# Tuning a minibinder against an Oscillibacter sigma factor

The binder covers a largely helical surface of a sigma-70 family RNA polymerase sigma factor from Oscillibacter, where hydrophobic side chains mingle with charged ones. It is a 63-residue minibinder that meets this surface with two helices.

Target sequence: MVINKHEYAKRIQTGRIKLYRTAFCYVKNEQDALDIVGEATCKGLESLHQLRQPEYFDIWMTRIVINTALSFLRKKRLYAVCSTDTMEEIAVDEDTMHPEDTMDLYEALDVLDPLERTYVILRFFEDWPIREMADILQTPEPTVKSRLYRALKKMRKYLIA

Starting binder: SPEAAEVQRQMAIAKLEFLLRLINGFLEEIADENGEEENRNFVAYLRRKRRYVRRELRRLRAQ

A model of the two together, with the target as the first chain:
């Protein structure tokens, strides 16, 4: 069955919070995450004819959001060489009084390059099992697991520094 | 607004759920490589964060 334009819009509306949360993992800024989801939604509509099996819609759309977020980060990195002002917008209300806040774990994602970060996000934010990641990424399961573990070790090194 | 407050609550829950799974992923990687003794301070740190995250998730979900 092929998803038409009206069904696409319905599925986007139903899953919009999850798509937004996925984008937020990359940018940690509400407006940027909304812009990413908006752009990804447009790209998905343009590419809808490429989705041959409607049951893969959620995975397919998640990939588009991730790729859009990665492109966004590449562009932002180029423009932010002169400044680093995006984190300042996010920090307005995130200051906690508890010494055990989790901001350091979230910040550790930033030490990962885009592909490394994607593995962590797919496994731990999207909760995809290794086998599903391997299938979608067209990468053997042991390779997926070793890349994921290498990303975690990189984050650990940052966190203990 | 009540709608904005609910979105913020759901965002906080999603962040904490991600962090909980990430913490468990760190612990699993360390265990799989038999590294718990070598990394005992980091393991203790992860367990403290996990307790905090679990407590916060219970609090937010009860609202």
């Amino acid at each position: 069955m092929v998803i038409n334009k009206h069904e696409y819009a319905k599925r986007i509306q139903t899953g919009r919070i999850k798509l937004y949360r996925t984008a937020f993992c990359y940018v940690k800024n509400e407006q940027d995450a909304l812009d990413i989801v908006g752009e990804a939604t447009c790209k998905g509509l343009e590419s809808l004819h490429q989705l041959r099996q409607p049951e893969y819609f959620d995975i397919w759309m998640t990939r588009i959001v991730i790729n859009t977020a990665l492109s966004f980060l590449r562009k932002k990195r180029l423009y932010a060489v002169c400044s680093t002002d995006t984190m300042e917008e996010i920090a307005v209300d995130e200051d906690t009084m508890h010494p055990e806040d989790t901001m350091d774990l979230y910040e550790a994602l930033d030490v990962l390059d885009p592909l490394e970060r994607t593995y962590v996000i797919l496994r731990f934010f999207e909760d995809w099992p290794i086998r599903e990641m391997a299938d979608i990424l067209q990468t053997p399961e042991p390779t997926v697991k070793s890349r994921l573990y290498r990303a975690l070790k990189k984050m650990r090194k940052y966190l203990i520094a | 607004s009540p709608e904005a407050a609910e979105v913020q609550r759901q965002m906080a829950i999603a962040k904490l759920e991600f962090l909980l799974r990430l913490i468990n992923g760190f612990l699993e990687e360390i265990a799989d490589e038999n590294g718990e003794e070598e990394n005992r301070n980091f393991v203790a740190y992860l367990r403290r964060k996990r307790r905090y995250v679990r407590r916060e998730l219970r609090r937010l979900r009860a609202q």

All structures and binding outcomes here are computational estimates, and none has been measured. Substitutions are always in the binder, and each design is built on and compared with the best design so far.

## A14V and D32N

Q: True or false: A14V with D32N weakens predicted binding.

A: False; it barely shifts, and the starting design stays. On the binder's first helix, Val14 adds contact with target Phe125, while neutral Asn32 gives up the salt bridge to target Lys145. These changes may cancel, or both may matter little.

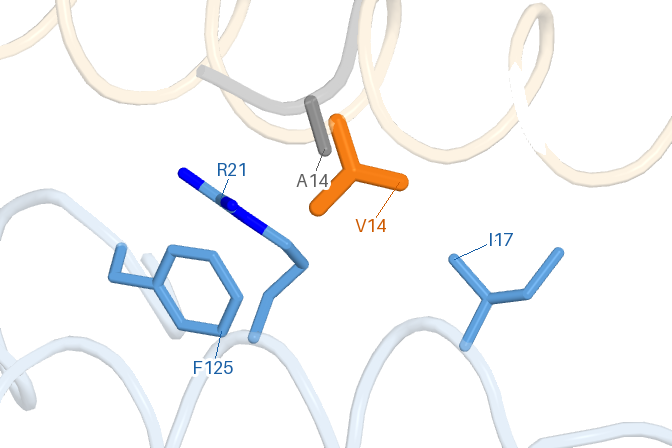
A14V near target Ile17, Arg21 and Phe125, with the old side chain gray, the new one orange and target residues blue. Only one of the repeated predictions is pictured each time, with dashes for its possible hydrogen bonds; the text counts only contacts that most of the models share.

## A14L and Y52R

Q: Is there any binding benefit from A14L with Y52R?

A: Yes, a predicted benefit, making this the best design so far. Binder Leu14 reaches target Ile17 and Lys18, where alanine met only target Arg21. On the second helix, Arg52 replaces tyrosine's packing with a salt bridge to target Asp101. Either the longer hydrophobic reach or the charge pairing could be responsible.

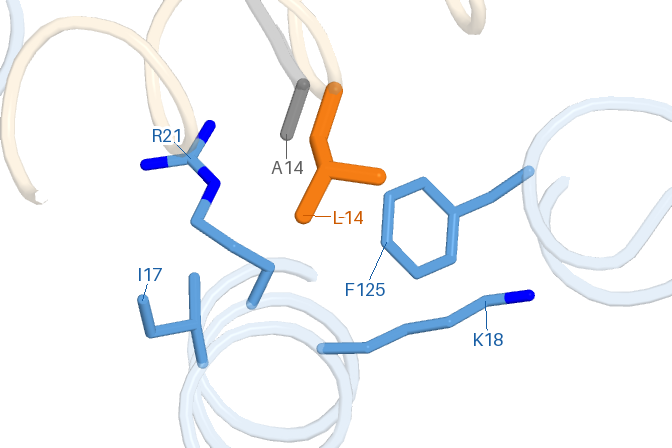
A14L beside target Ile17, Lys18, Arg21 and Phe125.

## K15D, F26Y and E29M

Q: Do K15D, F26Y and E29M make this a weaker binder?

A: No, a stronger one in the prediction, and all three carry forward. Binder Lys15 only grazed the like-charged target Arg21; Asp15 forms a salt bridge with it and hydrogen-bonds to target Tyr106. Binder Tyr26 adds hydrogen bonds to the backbone of target Leu152 and Arg156. Binder Met29 trades salt bridges for added packing against Leu152. Their separate contributions are unknown.

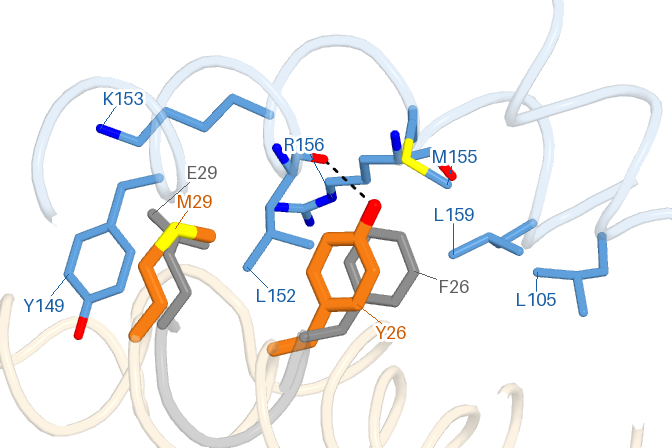
F26Y and E29M with target Tyr149, Leu152, Lys153 and Arg156.

## F18Y and E33S

Q: True or false: F18Y with E33S weakens predicted binding.

A: True, and the pair is dropped. Binder Phe18 nestles among target Leu105, Leu109, Val120, Phe124 and Phe125. Tyrosine keeps only Phe125, perhaps because its hydroxyl suits this oily pocket poorly. Binder Ser33 also loses the salt bridge to target Lys153.

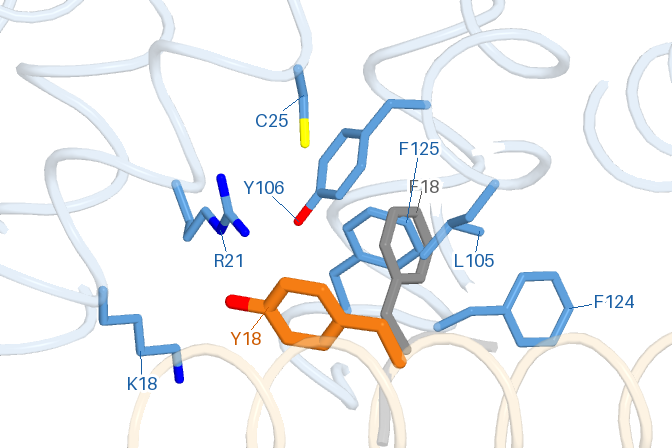
F18Y near target Leu105, Phe124 and Phe125.

## Q8K and M11L

Q: Any binding benefit from Q8K with M11L?

A: Neither benefit nor harm is predicted, so neither is kept. Binder position 8 makes no lasting contact as glutamine or lysine. Leu11 preserves methionine's packing against target Tyr20 and Arg21 and adds Ile17, a conservative exchange.

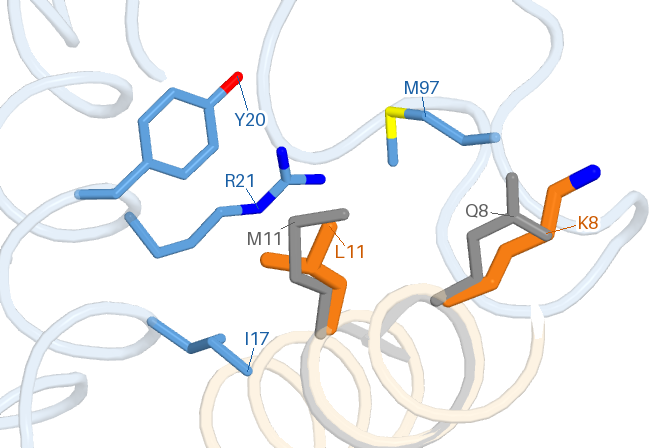
M11L and Q8K near target Ile17, Tyr20 and Arg21.

## R21K and D32P

Q: Do R21K and D32P weaken binding?

A: Yes, it is predicted to be weaker, and both are discarded. Binder Lys21 keeps the salt bridge to target Asp127 but loses arginine's hydrogen bonds to the backbone of target Phe124 and Phe125. Binder Pro32 leaves target Lys145 and Tyr149, and proline may also distort the helix.

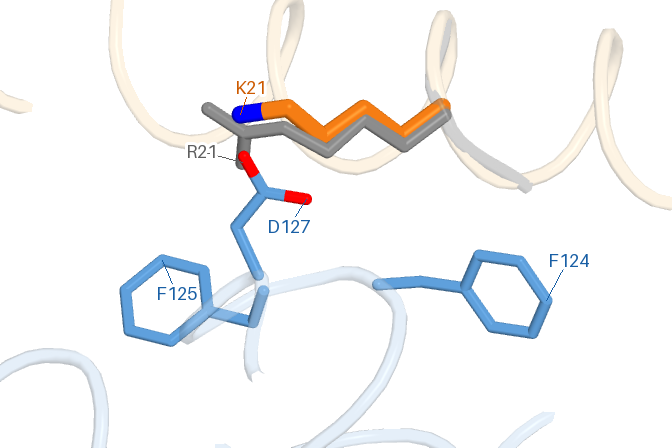
R21K beside target Phe124, Phe125 and Asp127.

## F18W, L19T and M29E

Q: True or false: F18W, L19T and M29E weaken predicted binding.

A: True, by a large margin, so none is kept. Binder Trp18 shifts toward target Arg21 and Cys25, away from Leu109, Val120 and Phe124, suggesting it is too bulky for the pocket. Binder Thr19 loses target Thr102, and Glu29 keeps only target Leu152.

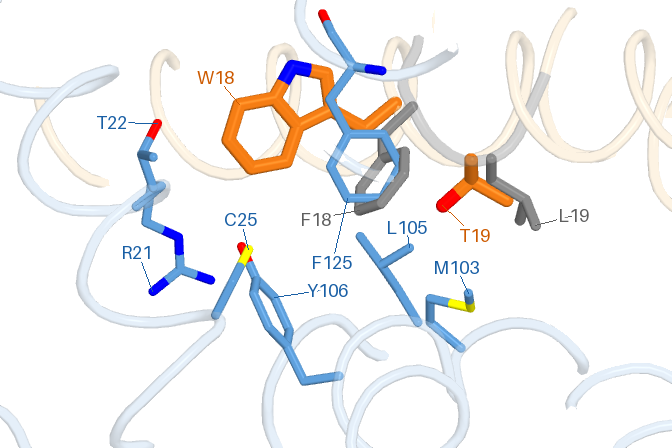
F18W and L19T near target Arg21, Cys25, Leu105 and Phe125.

## F18L, Y26I and M29L

Q: Any binding benefit from F18L, Y26I and M29L?

A: None; the set is a large predicted liability and is dropped. Binder Leu18 falls short of target Leu109 and Val120. Ile26 loses target Leu159 and tyrosine's hydrogen bonds. Since Leu29 keeps methionine's partners, the two lost rings are the likelier cause.

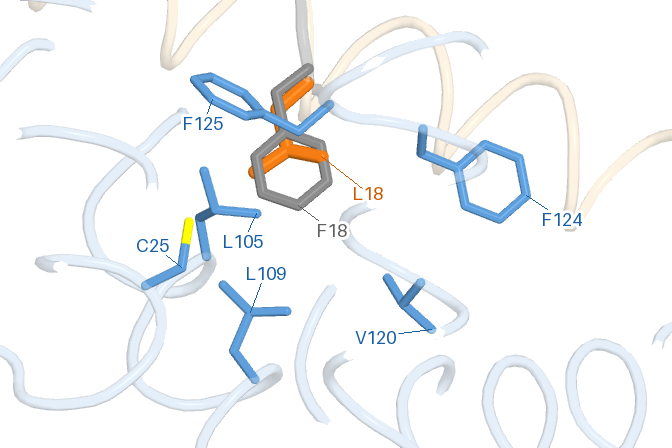
F18L among target Leu105, Leu109, Val120, Phe124 and Phe125.

## M11Q, D15V and Y26F

Q: Do M11Q, D15V and Y26F make this a weaker binder?

A: No, predicted binding is about unchanged, and the best design so far stands. Binder Gln11 gains a hydrogen bond to target Arg21, while Val15 trades its polar bonds for packing on target Met97 and His98. Phe26 loses the backbone hydrogen bonds but adds target Met155. The Asp15 charge and Tyr26 hydroxyl appear dispensable in this combination.

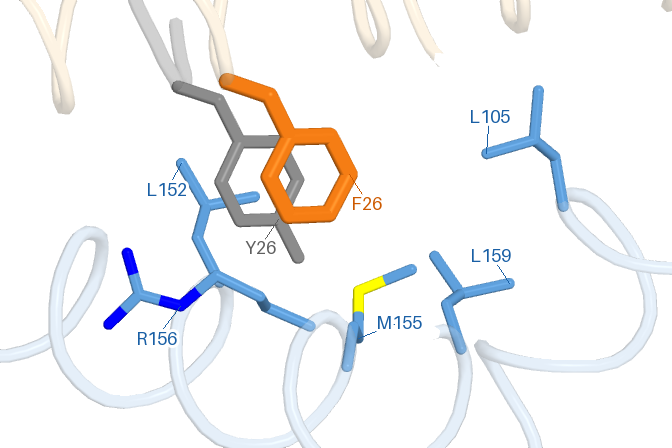
Y26F beside target Leu152, Met155, Arg156 and Leu159.

## L14W, D15Y and L22W

Q: True or false: L14W, D15Y and L22W weaken predicted binding.

A: True, greatly, and they are discarded. The binder shifts on the target. Its Trp14 leaves target Ile17 and Lys18, Tyr15 loses the salt bridge to target Arg21, and Trp22 moves from target Phe124 toward Leu159 and Ile160. Together, the larger side chains probably overcrowd the original fit.

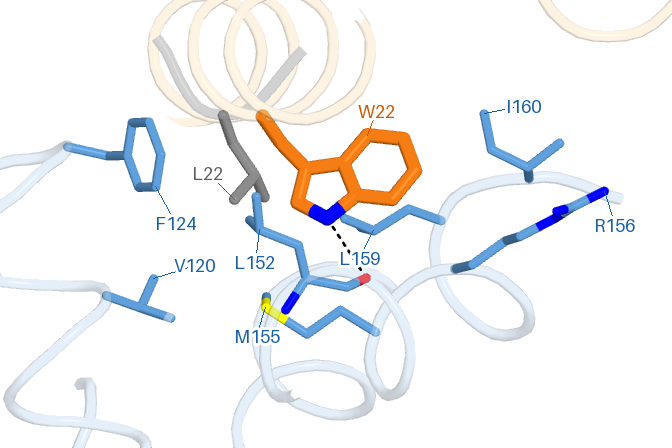
L22W near target Phe124, Met155, Leu159 and Ile160.

## Q8L and D32E

Q: Any binding benefit from Q8L with D32E?

A: No predicted benefit or harm, so neither carries forward. Binder Leu8 picks up contact with target Met97. Glu32 retains aspartate's salt bridge to target Lys145 and hydrogen bond to Tyr149, so either acid seems to serve.

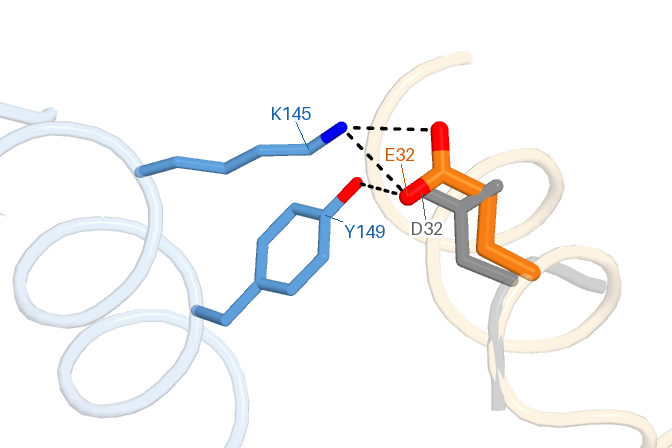
D32E with target Lys145 and Tyr149.

## A12L and F18V

Q: Do A12L and F18V weaken binding?

A: Yes, the prediction is weaker, and both are dropped. Binder Leu12 only brushes target Thr102, where alanine rested on Pro99. The small Val18 misses target Leu109 and Val120, probably leaving the pocket underfilled. The like-charged Arg21 residues of binder and target also draw close.

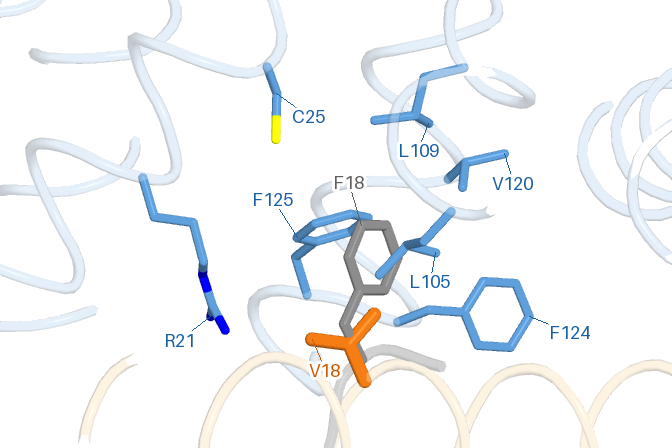
F18V among target Leu105, Leu109, Val120 and Phe124.

## M11Q and Y45E

Q: True or false: M11Q with Y45E weakens predicted binding.

A: False; it hardly moves, and the pair is not kept. Binder Gln11 packs as methionine did and adds a hydrogen bond to target Arg21. On the second helix, Glu45 loses tyrosine's packing and backbone hydrogen bond with target Leu159 but still meets Ile160.

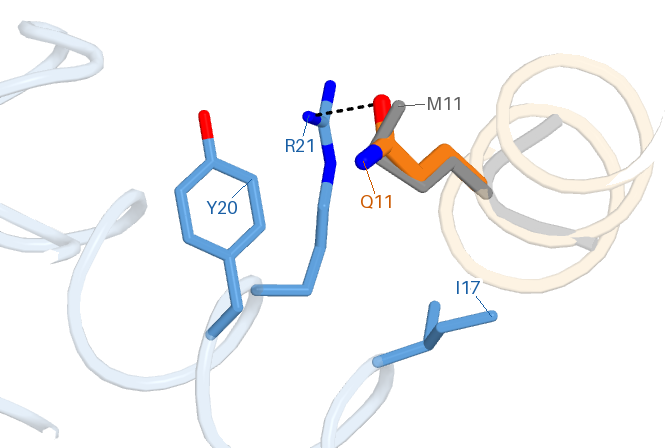
M11Q beside target Ile17, Tyr20 and Arg21.

## Q10S and Y45I

Q: Any binding benefit from Q10S with Y45I?

A: None is predicted, nor any harm, and the best design so far stays. Binder Ser10 touches target Ile17 as glutamine did. Ile45 keeps target Ile160 and loses Leu159, just as glutamate does, which suggests a tolerant position.

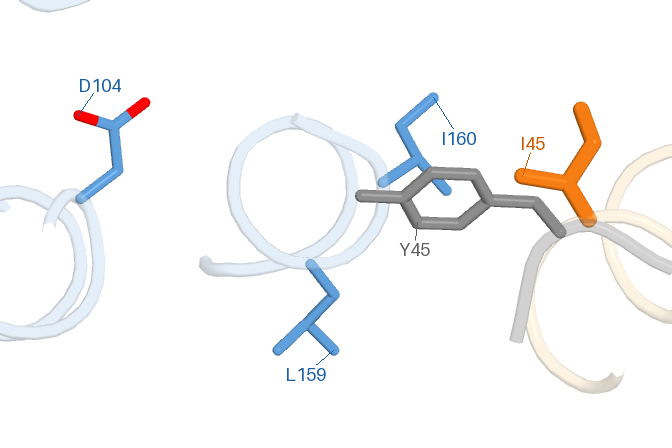
Y45I near target Asp104, Leu159 and Ile160.

## F18V and N39L

Q: Do F18V and N39L make this a weaker binder?

A: Yes, weaker as modelled, so neither is kept. Binder Val18 again misses target Leu109 and Val120, and Leu39, in a binder loop, cannot make asparagine's hydrogen bond to target Arg156. Salt bridges to target Arg21 and Asp127 also vanish. A similar result with a different partner substitution points toward F18V, though it is never tested alone.

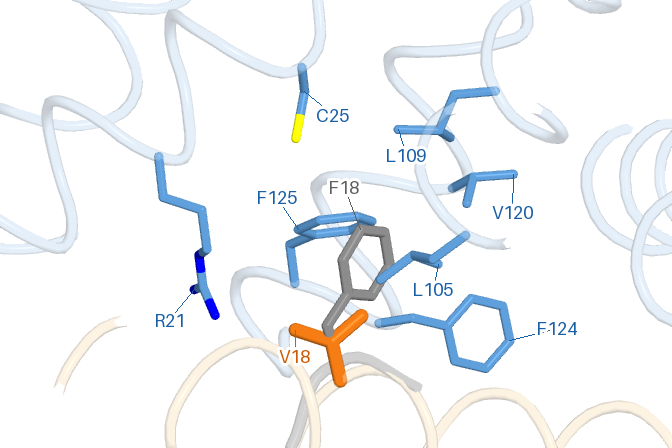
F18V with target Arg21, Leu109, Val120 and Phe125.

## V7A, F18Y and L22F

Q: True or false: V7A, F18Y and L22F weaken predicted binding.

A: True, and they are dropped. Binder Ala7 no longer reaches target Ile17, and Tyr18 again keeps only target Phe125. Binder Phe22 spreads onto target Leu105 and Val120, which position 18 has vacated, but this apparently does not compensate.

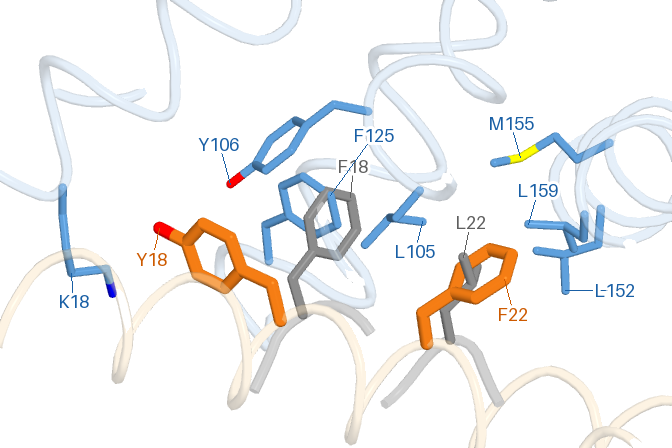
F18Y and L22F near target Leu105, Phe125, Leu152 and Met155.

## L14M, F18W and Y26I

Q: Any binding benefit from L14M, F18W and Y26I?

A: None; predicted binding falls sharply, and the set is discarded. Binder Met14 exchanges target Phe125 for Arg21. Trp18 loses target Leu105, Val120 and Phe124, while Ile26 only skims target Leu152 and Leu159. Disturbing both aromatic sites at once plausibly explains the size of the loss.

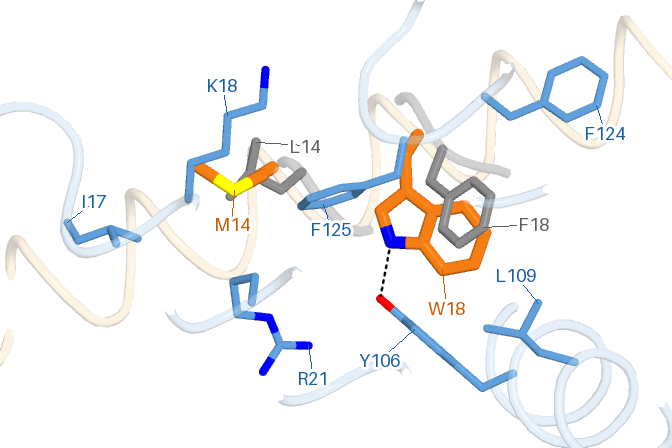
F18W and L14M near target Ile17, Leu109, Phe124 and Phe125.

## The best design overall

The best design carries A14L, K15D, F26Y, E29M and Y52R. Its interface is modelled with confidence, and it is predicted to bind far better than the start.

Final binder: SPEAAEVQRQMAILDLEFLLRLINGYLEMIADENGEEENRNFVAYLRRKRRRVRRELRRLRAQ

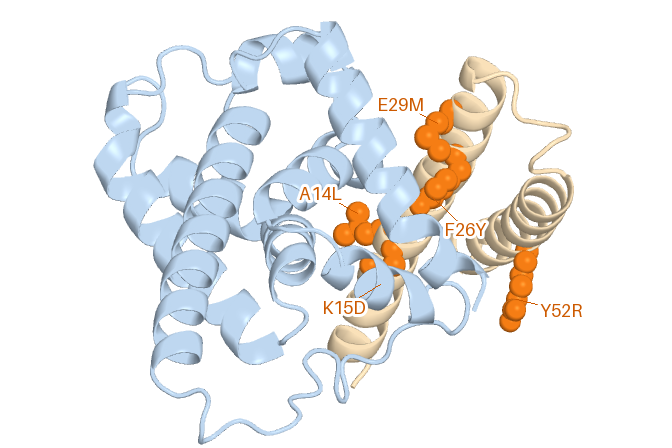
The final complex, with the target pale blue, the binder pale orange and side chains that differ from the start as orange spheres.

## What this target wants

The predictions favor phenylalanine at binder position 18, filling the pocket of target Leu105, Leu109, Val120, Phe124 and Phe125. Every design with a smaller, larger or more polar residue there fares worse, though each carries other substitutions too. They also favor an aromatic ring at 26, tyrosine or phenylalanine, against target Leu152, Arg156 and Leu159.

Around these, the favored binder has mid-sized hydrophobic side chains at 14, 22 and 29, and arginine at 21 to reach the backbone of target Phe124 and Phe125. Binder Asp15 and Arg52 complement target Arg21 and Asp101, although their individual value is unproven. Binder positions 8, 10, 11 and 45 tolerate the changes tried.

The predictions argue against replacing Phe18, losing the ring at 26, crowding 14, 15 and 22 with large aromatics together, or combining lysine at 21 with proline at 32.